# Changing a minibinder against an archaeal Roadblock/LAMTOR2 protein

The target was a Roadblock/LAMTOR2 domain-containing protein, or possibly one domain of it, from an unclassified member of the Nitrososphaerota. Every structure and binding effect described here was computed, and none was measured.

Target sequence: MTDDKVTISRVQRHLTCPQVTMVIDKQGSIIECQITESIGKIIDLSELTYIAKLVSLRYDVAQFHAILDGLQMTINIFKHVLTLTTFLNDGKLLIVIVPKNVNLFDLINAGEDVIGIEAFPPNRLAEK

Starting binder, 88 residues: DSLSAEDIASDIRQAFLQELKAFSIELAIASEASRRSSRRSRRSSRRARRHARRLARRAMAVLREMRENGKISEEEYEELMEALEGIL

Predicted starting complex, target first:
Amino acid sequence: MTDDKVTISRVQRHLTCPQVTMVIDKQGSIIECQITESIGKIIDLSELTYIAKLVSLRYDVAQFHAILDGLQMTINIFKHVLTLTTFLNDGKLLIVIVPKNVNLFDLINAGEDVIGIEAFPPNRLAEK
Amino acid sequence: DSLSAEDIASDIRQAFLQELKAFSIELAIASEASRRSSRRSRRSSRRARRHARRLARRAMAVLREMRENGKISEEEYEELMEALEGIL
């Protein structure tokens, strides 16, 4: 099982709703994507590609701009959806799109679970 | 009262446009912050402006693809291109 598939499965443990959950590389290419079948029937996949490219550009700005240094996640609230975008290792990004009726705390917890796997503190065992 | 896949798809398209608008605002903020600090370092200000222009050009390329594929209205395209051109 690839690391990116593990990342997506961790999100799905928190969120059982219809969703788009995808991992994007630093060039904005979709590496791994899981789309609920009902959503996949009506979404033009080219639109997801455009979203991925623009989100990757936005985070590129955040990495080089002093007032945005240290950004870990962004949550956007729209009329019908919530989105989560979070920074992964090696410049990859996780994008999660869910219906607005999803508990916002569950969305945040999904993002925090993913970040915690990838943001381990310095080796605690060195003190043994 | 229940959410449909069509409502979700509509909001995903709107998320795309809102991300582009947020991108333009973030670039404008970065440009202003770089300008305010330029009394101390002209080299740092030039680097930040080149980076913002590079990112604006990448976003403009995405907008051109969207227009070619019918994914954005002519009015939306013109508004966003004007904003990005102001960063160049």

The binder met the target mainly through two helices. On the first, I8 and I12 rested among the target's I39, I43, V81 and I97, while D11 hydrogen-bonded to the backbone of target H80 and V81. Further along, binder F16, L20 and F23 covered the target helix running from Y50 to V61. The second helix lay along that same stretch, with binder E65 and N69 bonding to target Y50.

## Trial 1

The changes were I to V at position 12 and A to L at position 22. This form was predicted to perform on a par with the starting design. In the first helix, I12 had touched target I43 and I97, and A22 had only grazed target R58. Valine shortens one nonpolar side chain and leucine lengthens the other, but the variant could not be placed reliably, so its contacts were unknown.

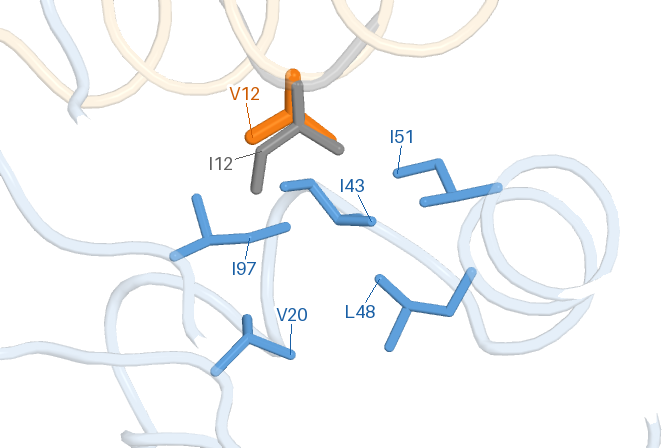
I to V at position 12 near target I43 and I97, with the old side chain gray, the new one orange and target residues blue. In every panel, a dashed line is a polar contact in that particular model; the text counts only contacts that most of the models share.

## Trial 2

With D to S at position 11 and E to A at position 65, computed binding strength seemed level with the starting design. The shorter serine kept a hydrogen bond to the target's H80 backbone but lost the one to V81. Alanine retained the backbone hydrogen bond to target Y50, suggesting that this link did not need glutamate.

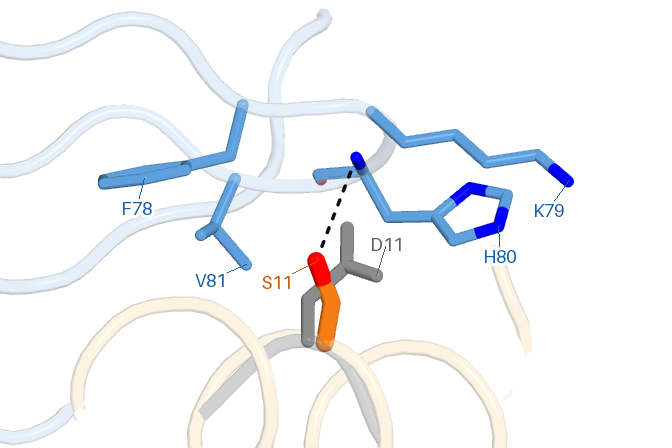
D to S at position 11 beside target K79, H80 and V81.

## Trial 3

Given I to T at position 12 and F to S at position 23, the binder was expected to bind no differently. Both put hydroxyls on nonpolar surfaces, at target I43 and I97 for the first and L57 and V61 for the second. That is usually costly, and without a dependable model of the complex the tie went unexplained.

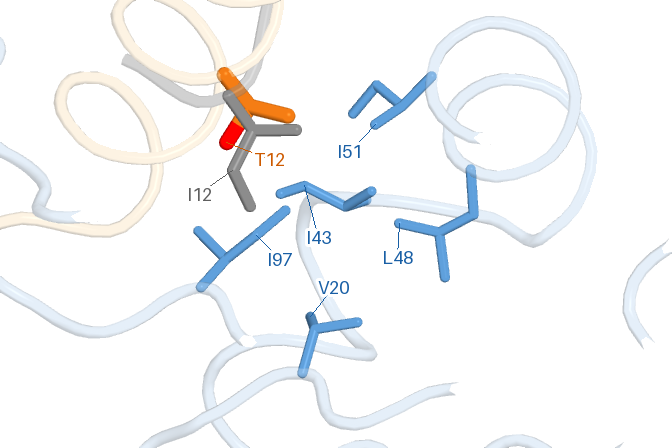
I to T at position 12 among target I43, L48 and I97.

## Trial 4

For I to R at position 8 and D to F at position 11, the prediction was about the same binding. Arginine left the nonpolar patch of target I39, V81 and P99 for I42. Phenylalanine leaned on target H80 but could not make aspartate's hydrogen bonds. The contacts did not reveal why these losses were tolerated.

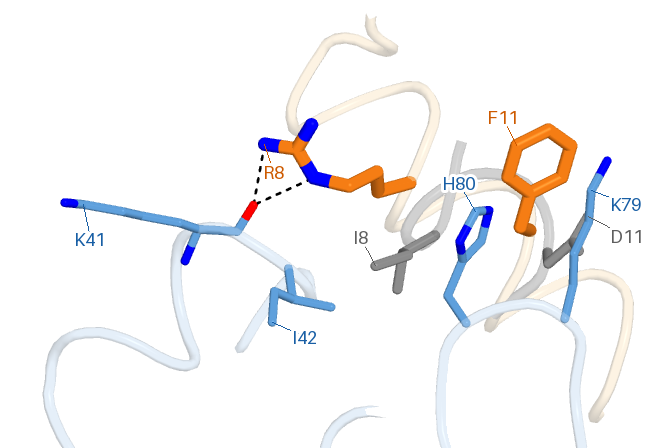
I to R at position 8 and D to F at position 11 near target I42 and H80, with the old binder laid onto the new pose.

## Trial 5

The form with D to E at position 11 and L to Y at position 20 performed comparably to the starting design in the prediction. Glutamate lengthened the acid that had faced the target's H80 backbone, and tyrosine enlarged the residue on target L54. Where either settled was uncertain.

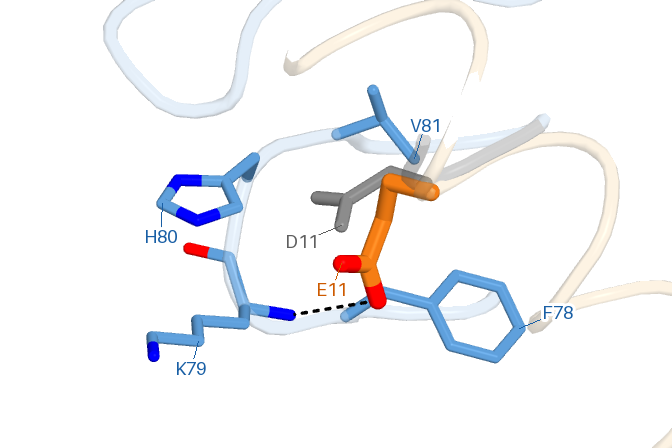
D to E at position 11 beside target H80 and V81.

## Trial 6

With L to F at position 27 and R to K at position 58, predicted binding strength stayed level. Binder L27 had merely brushed target V61, and R58, in the second helix, had formed a salt bridge with target D60. Lysine keeps the positive charge, though no trustworthy arrangement showed whether the bridge survived.

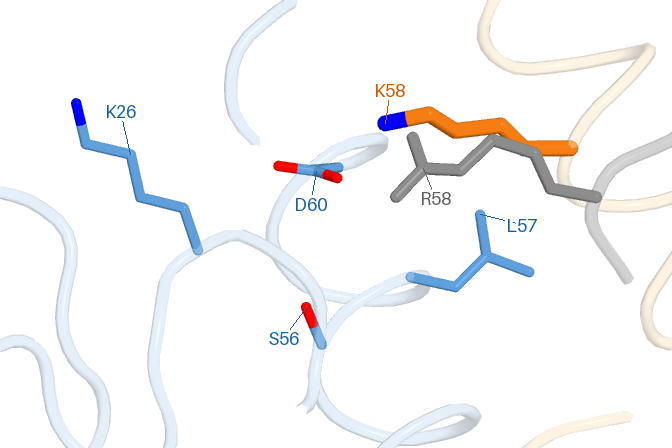
R to K at position 58 near target L57 and D60.

## Trial 7

Given D to S at position 11 and Q to K at position 18, the binder was expected to bind much as before. Lysine added charge where Q18 had rested on target F78. The docking was unclear, but serine at position 11 had now appeared in another neutral pair.

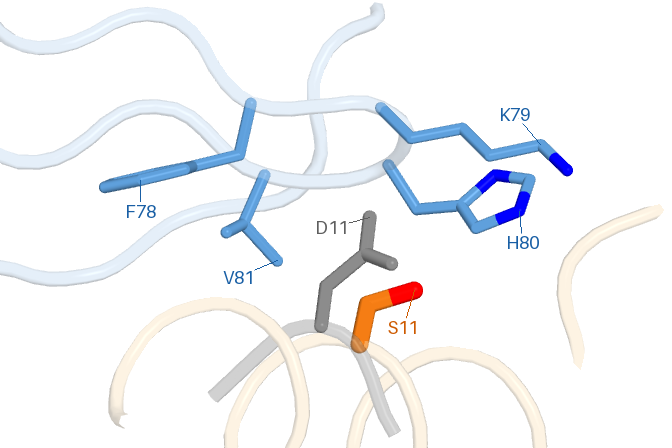
D to S at position 11 near target F78, H80 and V81.

## Trial 8

For I to K at position 12 and V to P at position 62, the prediction was worse binding than the starting design. Lysine introduced charge where isoleucine had met target I43 and I97. Proline, which tends to disrupt helices, replaced a second-helix valine lying against target Y50, K53 and L54. Either could have hurt, and the complex was too uncertain to tell.

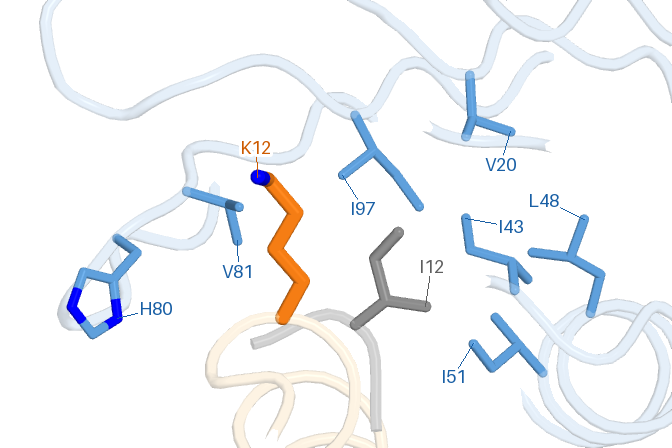
I to K at position 12 near target I43 and I97, with the variant laid onto the earlier design's pose.

## Trial 9

The form with L to F at position 3 and L to V at position 27 was predicted to match the starting design, which remained the best design so far. Binder L3 had touched target P99 and N101, while L27 sat at the interface's margin. Both stayed nonpolar, but their new contacts could not be established.

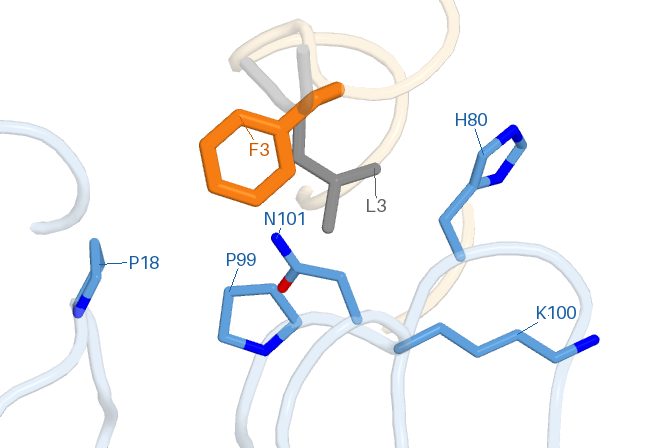
L to F at position 3 near target P99 and N101.

## Trial 10

With A to V at position 15 and E to D at position 65, predicted binding strength was far higher, and both changes were carried forward. Alanine had reached only target F78, whereas valine also met I51 and T83, plausibly filling spare room under the first helix. Aspartate kept the backbone link to target Y50 and added further hydrogen bonding to it. Neither change was tested alone, so the credit could not be divided.

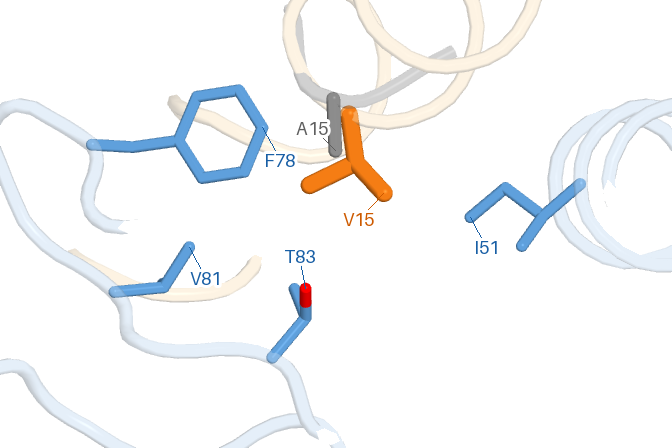
A to V at position 15 among target I51, F78 and T83.

## Trial 11

Given D to I at position 65 and K to M at position 71, the binder was expected to bind far worse than the best design so far. D65 had bonded to target Y50, and K71, in a loop, had formed salt bridges with target D44 and E47. Nonpolar side chains can do neither. No reliable pose emerged, but since alanine had been tolerated at position 65, the lost charge at 71 was a reasonable suspect.

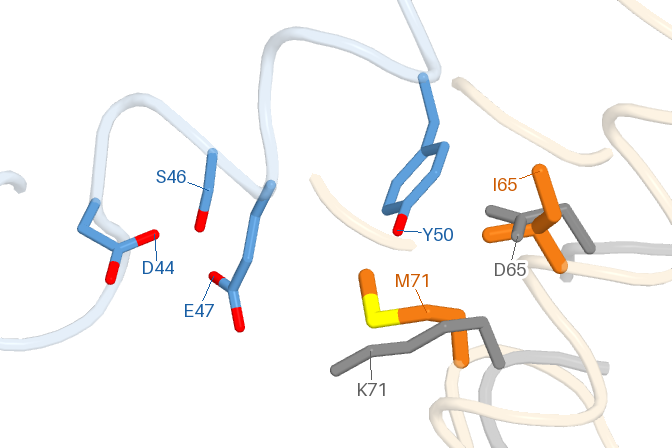
D to I at position 65 and K to M at position 71 near target D44, E47 and Y50.

## Trial 12

For A to M at position 9 and E to D at position 19, the prediction was far worse binding. The binder shifted, with methionine meeting target E47 and I51 where alanine had touched I42, and binder A5 and I8 leaving target I39. Aspartate kept the salt bridge to target R58 but lost V55 and N76. Methionine's bulk may have displaced the helix, although the shorter acid could also have contributed.

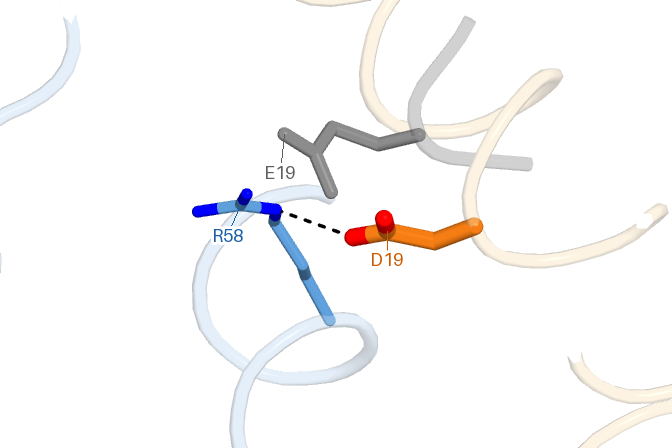
E to D at position 19 beside target R58, with the old binder laid onto the new pose.

## Trial 13

The form with F to M at position 16 and E to N at position 19 was predicted to outperform the best design so far, and replaced it. Methionine touched the same target residues as phenylalanine, E47, Y50 and I51, perhaps fitting them more easily through its flexibility. Asparagine traded the salt bridge with target R58 for a hydrogen bond and gave up V55 and N76. The contacts alone did not account for the gain.

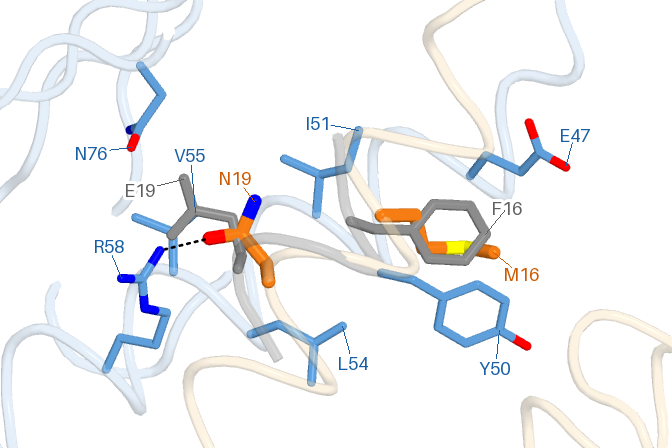
F to M at position 16 and E to N at position 19 near target Y50, I51 and R58.

## Trial 14

With Q to Y at position 18 and H to Q at position 51, computed binding strength seemed level with the best design so far, and neither was kept. Tyrosine reached beyond target F78 to R58 and hydrogen-bonded to N76. In the second helix, glutamine stayed on target F64 but lost histidine's bond to D60. Gain and loss may have cancelled.

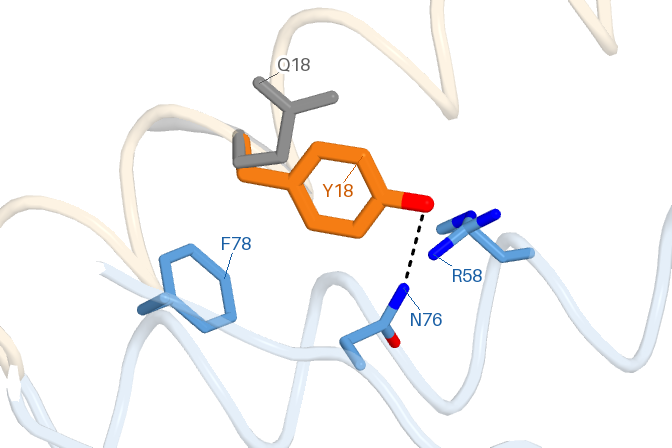
Q to Y at position 18 near target R58, N76 and F78.

## Trial 15

Given L to V at position 27, A to L at position 52 and L to I at position 55, the binder was expected to bind better, and all three were carried forward. Valine made no lasting target contact. Leucine reached target H65, which alanine had not, and isoleucine added target L57 to the existing D60 and V61. Binder H51 also gained a hydrogen bond to target H65. Broader coverage by the second helix was a plausible cause.

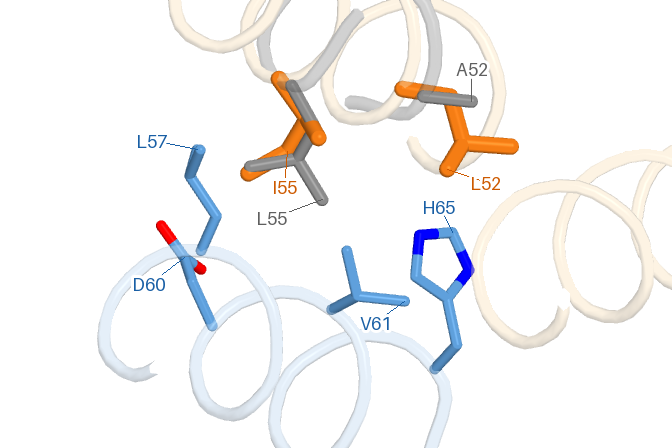
A to L at position 52 and L to I at position 55 near target L57, V61 and H65.

## Trial 16

For I to V at position 12 and D to P at position 65, the prediction was about the same binding as the best design so far, which was retained. Isoleucine had rested on target L48 and I97, whereas valine only skimmed its neighbours. Proline kept the backbone hydrogen bond to target Y50, again suggesting that the side chain there was adaptable.

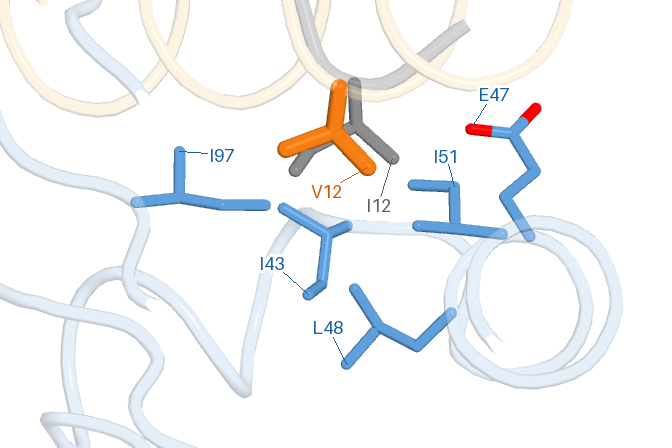
I to V at position 12 among target I43, L48 and I97.

## Trial 17

The form with A to G at position 5, H to Q at position 51 and R to K at position 54 was predicted to perform worse than the best design so far. Glycine, a poor helix former, lost alanine's contacts with target S38 and I39. Glutamine lost the hydrogen bonds to target D60 and H65, while position 54 had no stable target contact either way. Glutamine had been tolerated in trial 14, before the H65 bond existed, so the blame remained uncertain.

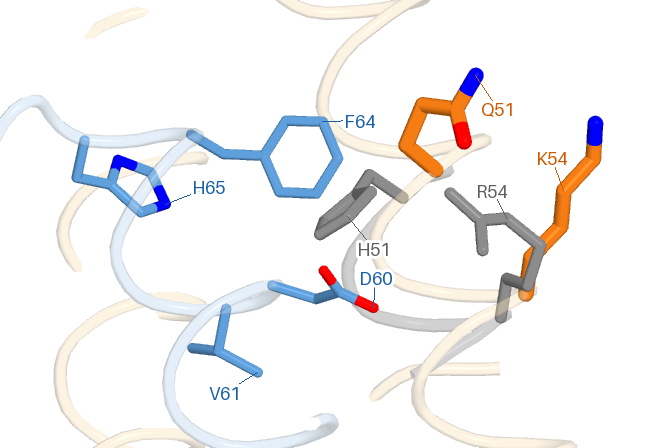
H to Q at position 51 and R to K at position 54 near target D60, F64 and H65.

## The resulting design

The best design overall came from trial 15 and also carried the changes from trials 10 and 13. It was predicted to bind far better than the start, with a confidently modelled interface.

Final sequence: DSLSAEDIASDIRQVMLQNLKAFSIEVAIASEASRRSSRRSRRSSRRARRHLRRIARRAMAVLRDMRENGKISEEEYEELMEALEGIL

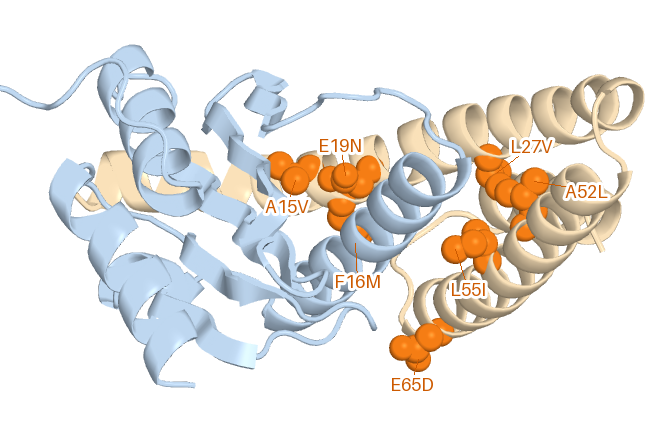
The final complex, with the target pale blue, the binder pale orange and side chains that differ from the start as orange spheres.

## What the target wants from a binder

The predictions favored a largely nonpolar face on the first helix, with binder I8 and I12 near target V81 and I97, V15 against target I51, F78 and T83, and M16 beside target Y50. On the second helix, they favored nonpolar L52 and I55 covering the target from L57 to H65.

Polar groups completed the modelled interface: binder D11 at the backbone around target H80, N19 at target R58, H51 and R58 at target D60, D65 at target Y50, and positively charged K71 at target D44 and E47. Positions 11 and 65 tolerated some quite different side chains.

The predictions disfavored combinations that put bulk at binder position 9, charge at 12, proline at 62 or glycine at 5, or removed the charge at 71. Each came with other changes, so these cautions remained inferences.